# Editing a nanobody against bacterial MIF

The target was a bacterial macrophage migration inhibitory factor (MIF).

Target sequence: MPIANCFIKDKHVSQQELQELTERWAEQVNVDIKDICLTFIPNCMQGGQQYDVLVNLYLPSLWDQDNIKQIQKSLLNILKGFFGTEASEIFIMTSIIRSGHVVEDGEIVEW

Starting nanobody, numbered sequentially along the chain: EVQLVESGGGVVQPGGSLRLSCVASRILVSENVMAWYRQTPGNQRDWLATIFPEDGTNYADSVKGRFTVSRDNAKNTVYLQMNSLRPEDTALYYCRDLDDDYWGQGTLVTVSS

Computed backbone of the complex, before any changes:
């Protein structure tokens, strides 16, 4: 973890572009590529407030507030540069995941 | 403060080519996400291309295959190579530092017969 689910309104992204973007984010936040996941969910319909990209970001509770802010800002700038969109068109919501609320490699992960 | 100075604009015939330059000061183009935009009168600035610190690039559909963004880190300069130019490419072209949100003053490109 980090895990980010990005809901994309009407822009197309190839698997290769997604992989390269994820590698950029991992490098900027000093996370091994095998410990980070960026998922693009395309063709989303939106009612009400419109965003080019909506993001549900999940981080473990062991990270401090400064690291959380850095990760959010890094993701924002990478998405802004990749889609050619303004910061106001990107919404990132972060959820903090408690120890024992992750299953990875068939194991309950505690920290 | 960050300064971005575009140059290389001019008048060119349809089908022609131009290379724009953006010289940066007080930032390193090797460490920042840099982008090109263009603006026609009465319209918002349209994103064209982005170059990332690790040389990854992305392009707007309207210019993909015709425009190439690149940089020379030794000269602290970002380039936009524009090929197969069309009358609708006539615009004021801007360089932008996306990390710090600074803009250049622009360079005019006119494509006309």
């Amino acid at each position: 973890m980090p895990i980010a689910n990005c809901f994309i309104k009407d822009k197309h992204v190839s698997q290769q572009e997604l992989q390269e973007l994820t590698e950029r984010w991992a490098e900027q936040v000093n996370v091994d590529i095998k410990d980070i996941c960026l998922t693009f969910i395309p063709n989303c319909m939106q009612g009400g407030q419109q965003y080019d990209v909506l993001v549900n970001l999940y981080l473990p509770s062991l990270w401090d507030q400064d690291n959380i802010k850095q990760i959010q800002k890094s993701l924002l700038n990478i998405l802004k540069g990749f889609f050619g969109t303004e910061a106001s068109e990107i919404f990132i919501m972060t959820s903090i995941i408690r120890s024992g609320h992750v299953v990875e490699d068939g194991e309950i992960v505690e920290w | 403060e960050v300064q971005l100075v575009e140059s290389g604009g001019g008048v060119v015939q349809p089908g022609g080519s131009l290379r724009l330059s953006c010289v940066a000061s007080r930032i390193l183009v090797s460490e920042n996400v840099m982008a090109w935009y263009r603006q026609t009168p009465g319209n918002q600035r349209d994103w064209l291309a982005t170059i990332f610190p690790e040389d990854g690039t992305n392009y707007a559909d309207s210019v993909k295959g015709r425009f190439t963004v690149s940089r020379d880190n030794a000269k602290n300069t970002v380039y936009l190579q524009m090929n197969s130019l069309r009358p609708e490419d006539t615009a004021l072209y801007y360089c932008r530092d996306l990390d710090d949100d600074y803009w250049g003053q622009g360079t005019l490109v006119t494509v006309s017969s």

All structures and binding effects described here were computed, and none was measured.

## Mutant 1: T50H+G56Y

For T50H+G56Y, predicted binding to the target was lower. In the binder's CDR2, Thr50 had rested against target Gly81 and hydrogen-bonded to its backbone, while Gly56 only grazed target Arg24. With both rings added, the complex could not be placed reliably, and the loss could not be assigned to either edit. The starting design remained the running best.

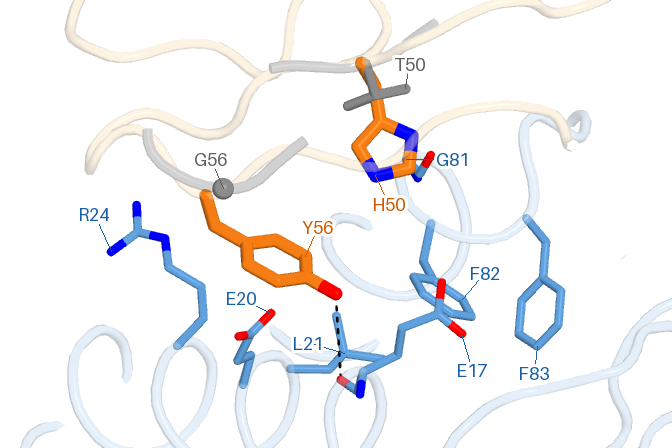
T50H+G56Y near target Glu20, Arg24, Gly81 and Phe82, with old side chains in gray, new ones in orange and target residues in blue. Dashes in these pictures mark polar contacts in a single prediction; the description keeps to bonds found in a majority of the models.

## Mutant 2: N58W

By the model's reckoning, the N58W variant was a weaker binder than the running best. Asn58 in CDR2 had touched target Phe82 and made a hydrogen bond to its backbone. The tryptophan mutant had no dependable pose, perhaps because a broad, rigid indole could not fit where the small amide had. The edit was dropped.

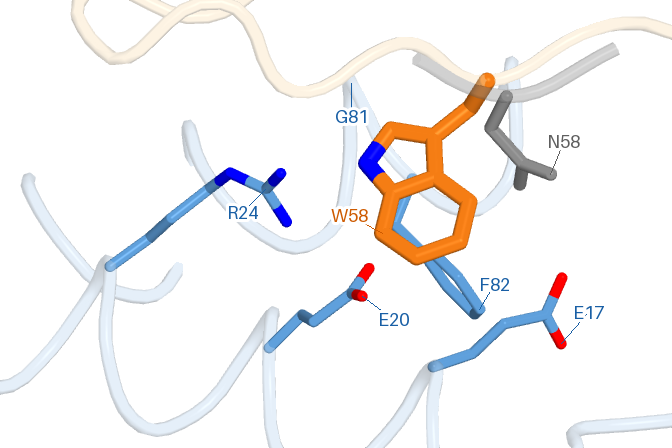
N58W beside target Glu17, Gly81 and Phe82.

## Mutant 3: F52P+E54H

Predicted binding of the target after F52P+E54H deteriorated. In CDR2, Phe52 had lain against target Arg24, Gly81 and Phe82, and Glu54 had formed a salt bridge with Arg24. The pair removed an aromatic ring and a negative charge at once, and proline may also have reshaped the loop. The pose was too uncertain to separate these effects, and neither edit was kept.

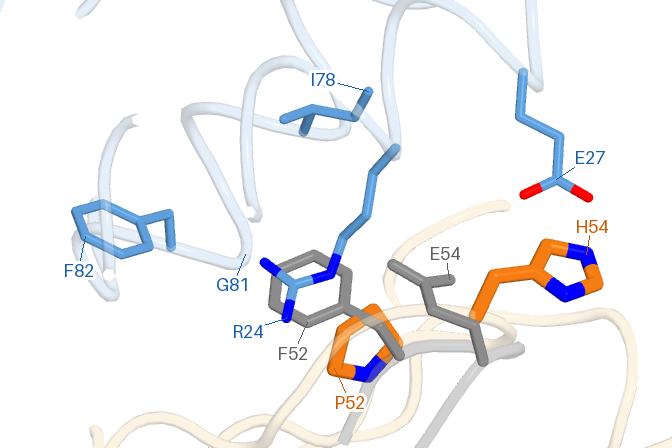
F52P+E54H laid onto the earlier design's pose, near target Arg24, Ile78, Gly81 and Phe82.

## Mutant 4: N58D

For N58D, computed binding was lower, so Asn58 stayed. Aspartate is nearly the same shape as asparagine, but it has no side-chain donor to offer the backbone of target Phe82, and it would bring a negative charge near target Glu17. Repulsion was a plausible cause, though no trustworthy pose emerged to support it.

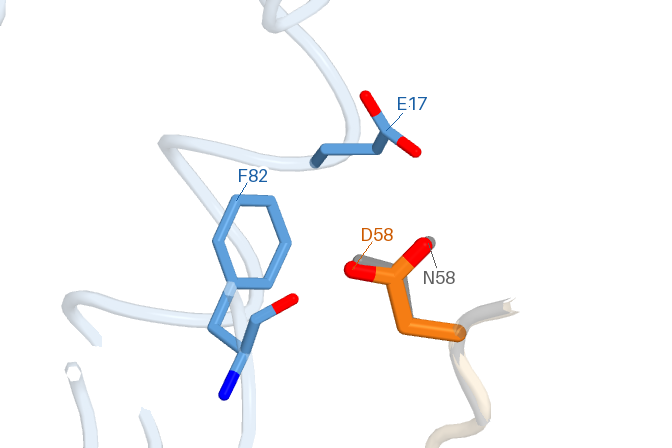
N58D laid onto the earlier design's pose, with target Glu17 and Phe82.

## Mutant 5: G56N

The model rated the G56N variant a weaker binder than the running best, and it was set aside. Gly56 had only brushed target Arg24, so there was little direct contact to lose, yet the asparagine mutant could not be positioned with confidence. The contacts did not explain this result.

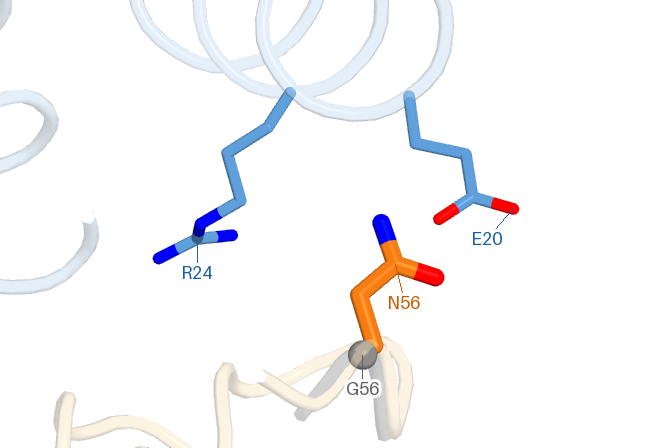
G56N near target Glu20 and Arg24.

## Mutant 6: N58R

Predicted binding after N58R improved. Like asparagine, arginine touched target Phe82 and hydrogen-bonded to its backbone, but it also reached target Glu17 to form a salt bridge. Elsewhere, binder Leu98 lost its packing against target Lys80. A long, flexible, positive side chain seemed to suit this acidic neighborhood, which fitted the poorer showing of tryptophan and aspartate. This mutant became the running best.

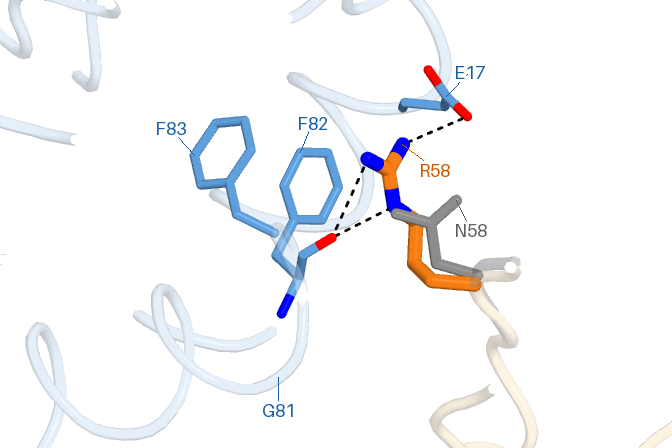
N58R with target Glu17, Gly81, Phe82 and Phe83.

## Mutant 7: V33I

For V33I, predicted binding was much higher. Val33 in CDR1 had made no consistent contact with the target, whereas isoleucine settled against Asn77 and Ile78 on a target helix. Isoleucine keeps valine's beta branch and adds one carbon, which was probably just enough to close a gap and bury nonpolar surface. The edit was carried forward alongside N58R.

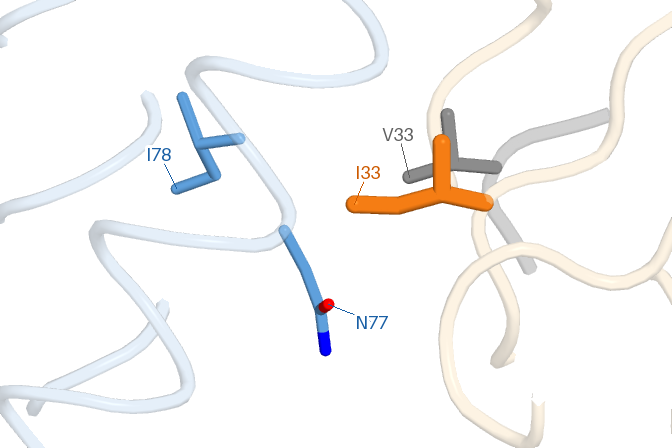
V33I next to target Asn77 and Ile78.

## Mutant 8: L98F

By the model's reckoning, the L98F variant was a far weaker binder than the running best. Leu98 in CDR3 was again packed against target Lys80 in the running best, and its backbone accepted a hydrogen bond from that residue. Phenylalanine touched both Lys80 and Gly81, but the hydrogen bond was gone. The ring may have pushed the loop out of position, at a cost the extra contact could not repay. Leu98 was retained.

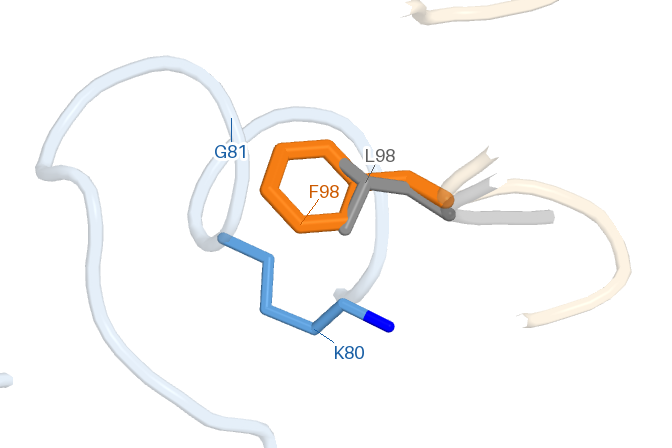
L98F with target Lys80 and Gly81.

## Mutant 9: E54G+G56F

Computed binding of the target after E54G+G56F improved. Glycine at 54 gave up the packing and salt bridge with target Arg24. Phenylalanine at 56, where glycine had hardly reached the target, spread across target Glu17, Glu20, Leu21, Arg24 and Phe82. Nearby, binder Phe52 gained contact with target Leu21, and the backbone of binder Pro53 gained a hydrogen bond to Arg24.

The new ring probably covered a nonpolar patch formed by Leu21, Phe82 and the carbon stems of the charged residues, something a short, polar asparagine would do poorly. Glycine may also have let the loop adjust, so the gain belonged to the pair. Both edits joined the running best.

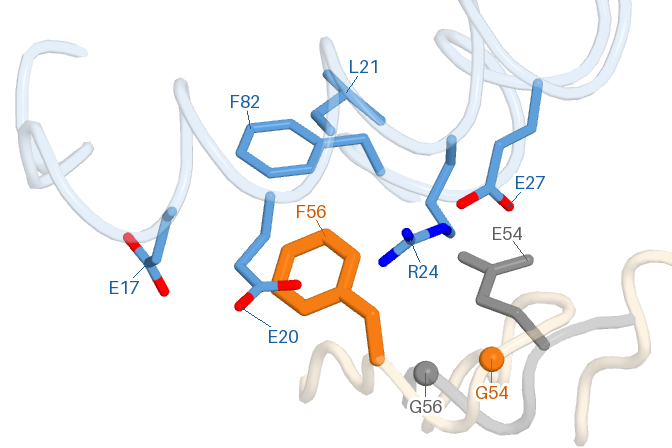
E54G+G56F with target Glu17, Glu20, Leu21, Arg24 and Phe82.

## Mutant 10: F56M

For F56M, predicted binding was about steady. Methionine kept the contacts with target Glu20, Leu21 and Phe82, while losing those with Glu17 and Arg24. This suggested that covering the nonpolar center of the patch mattered more than having an aromatic ring. With no clear gain, Phe56 stayed.

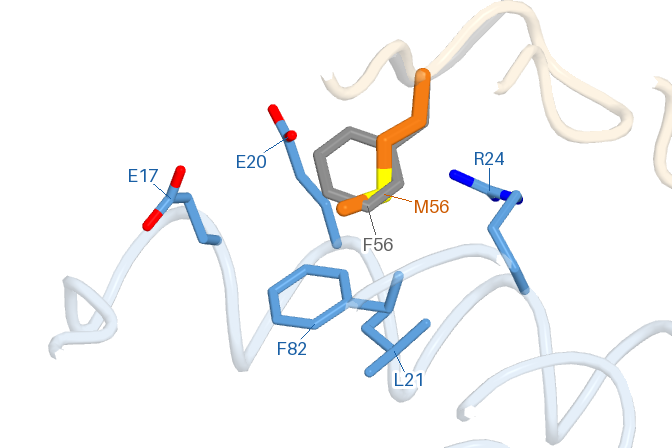
F56M among target Glu17, Glu20, Leu21, Arg24 and Phe82.

## Mutant 11: F52H

In the model, the F52H variant was a weaker binder than the running best. Phe52 had nestled among target Leu21, Arg24, Ile78, Gly81 and Phe82, and histidine reached only Gly81. Its smaller, more polar ring was likely a poor filler for this largely hydrophobic site. The edit was discarded.

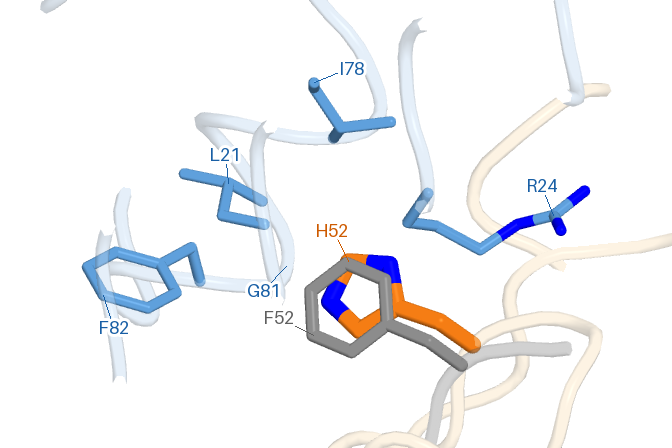
F52H with target Leu21, Arg24, Ile78, Gly81 and Phe82.

## Mutant 12: E31I

Predicted binding after E31I remained comparable. Glu31 in CDR1 had no lasting contact with the target, and isoleucine merely skimmed target Gln28. The position appeared to lie too far out for a hydrophobic side chain to bury anything useful, and the running best kept Glu31.

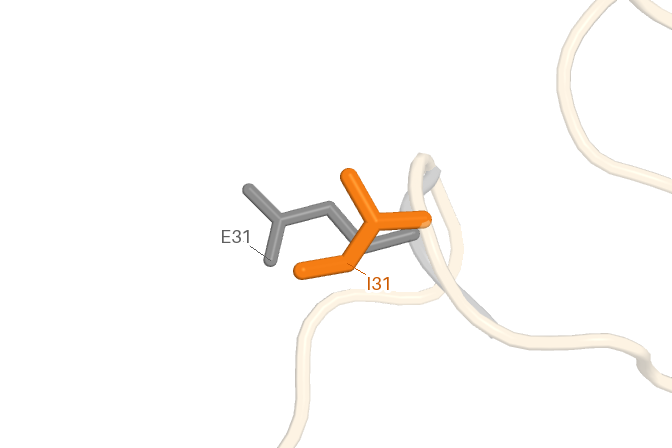
E31I, with no target residue close enough to be drawn.

## Mutant 13: F52N+P53Y

For F52N+P53Y, predicted binding was much lower. The edits replaced the well-packed Phe52 ring with a small amide and exchanged Pro53, whose backbone had bonded to target Arg24, for a bulky tyrosine. No reliable pose was found. Lost hydrophobic packing and a less constrained CDR2 could both have contributed, and neither edit went forward.

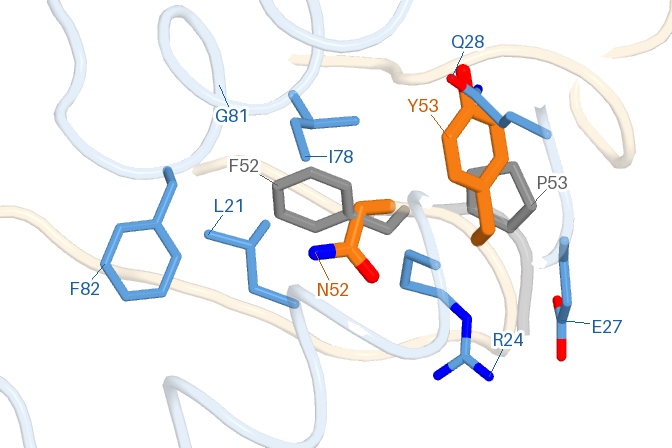
F52N+P53Y laid onto the earlier design's pose, near target Leu21, Arg24, Gln28, Ile78 and Phe82.

## Mutant 14: L98K+D99Y

By the model's reckoning, the L98K+D99Y variant was a weaker binder than the running best. Lys98 preserved leucine's packing and backbone hydrogen bond with target Lys80, and added a bond to the backbone of target Thr85. Asp99, also in CDR3, had only grazed target Gln28, Lys73 and Asn77, whereas Tyr99 hydrogen-bonded to Gln28 and leaned on Asn77. Binder Asp101 gained a salt bridge with Lys80, while binder Pro53 lost its bond to target Arg24.

The many new contacts made the decline hard to explain. Adding positive charge near Lys80 or disturbing CDR2 may have outweighed them. Both edits were dropped.

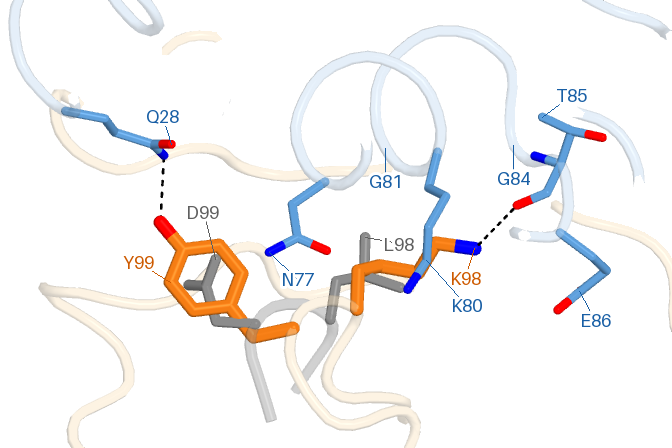
L98K+D99Y with target Gln28, Asn77, Lys80 and Thr85.

## Mutant 15: F52L

Modelled binding of the target after F52L deteriorated. Leucine touched only target Ile78, losing phenylalanine's contacts with Leu21, Arg24, Gly81 and Phe82. Taken with the histidine result, this implied that neither hydrophobicity nor a ring was enough alone, and that the site favored a large, flat, nonpolar group. Phe52 stayed.

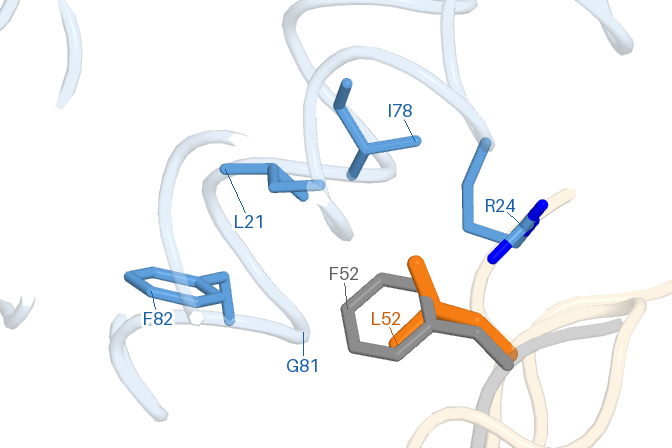
F52L with target Leu21, Arg24, Ile78, Gly81 and Phe82.

## Mutant 16: R58K

For R58K, predicted binding was roughly unchanged. Lysine lay against target Glu17 and Phe82, but made neither arginine's salt bridge with Glu17 nor its hydrogen bond to the Phe82 backbone. Those particular bonds therefore looked dispensable, and the shared length and positive charge were the likelier benefit. The running best kept Arg58.

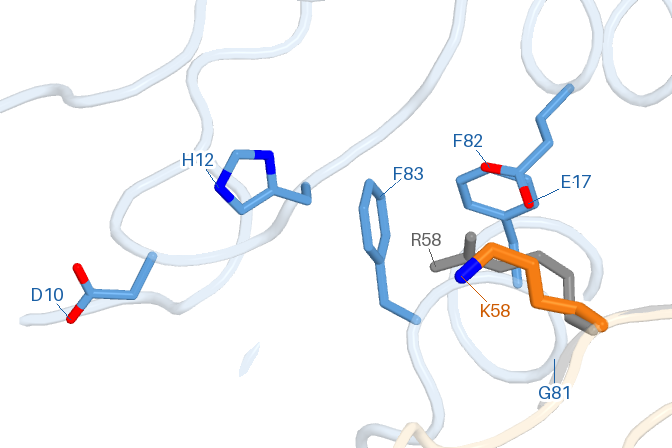
R58K near target His12, Glu17 and Phe82.

## Mutant 17: I33V

The I33V variant was predicted to be a weaker binder than the running best. Returning to valine replaced the packing against target Asn77 and Ile78 with glancing touches on Gln28 and Ile78. The extra carbon evidently still mattered after CDR2 had been remodelled, so Ile33 was retained.

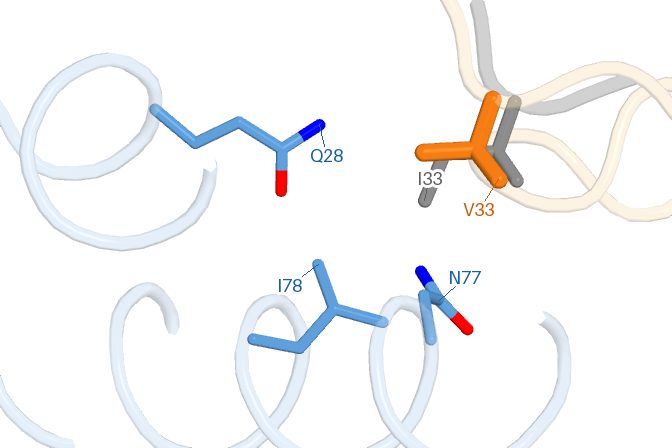
I33V with target Gln28, Asn77 and Ile78.

## The final design

The best design overall was mutant 9, carrying V33I+E54G+G56F+N58R. It had a confidently modelled interface and was predicted to bind far better than the starting nanobody.

Final sequence: EVQLVESGGGVVQPGGSLRLSCVASRILVSENIMAWYRQTPGNQRDWLATIFPGDFTRYADSVKGRFTVSRDNAKNTVYLQMNSLRPEDTALYYCRDLDDDYWGQGTLVTVSS

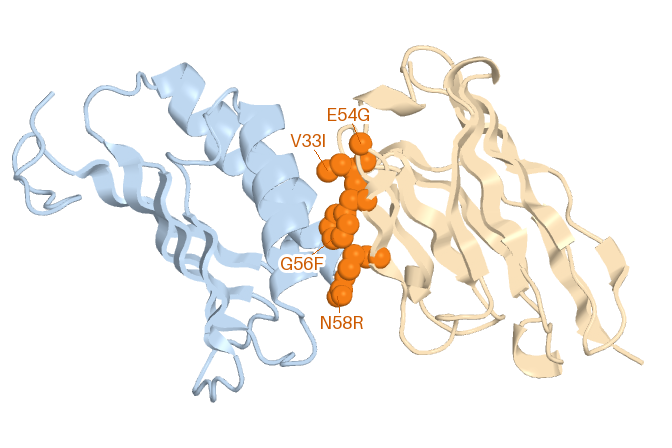
The whole final complex, with the target in pale blue, the binder in pale orange and the side chains that differ from the start as orange spheres.

## What this target wants from a binder

The predictions favored nonpolar coverage of the helical surface around target Leu21, Ile78, Gly81 and Phe82. On the binder, that meant isoleucine rather than valine at 33, phenylalanine at 52, and a large hydrophobic side chain at 56. Phenylalanine and methionine served about equally there, both alongside Gly54. Position 58 favored a long, positive side chain, arginine or lysine, near target Glu17.

Several original binder residues completed the modelled interface. Thr50 bonded to the backbone of target Gly81, Pro53 to target Arg24, and Leu98 to target Lys80. Framework Trp47 rested on target Gly84, and Arg96 in CDR3 paired with target Glu86 despite sitting close to the like-charged Lys80. Of these, only Leu98 was edited on its own, so the individual worth of the others remained unknown.

The predictions argued against smaller or more polar residues at 52, asparagine at 56, aspartate or tryptophan at 58, and phenylalanine at 98, while added hydrophobicity at 31 made little difference. They also gave little reason to chase polar contacts for their own sake: the final design did without the Glu54 salt bridge, and the extra bonds from CDR3 in mutant 14 came with weaker predicted binding.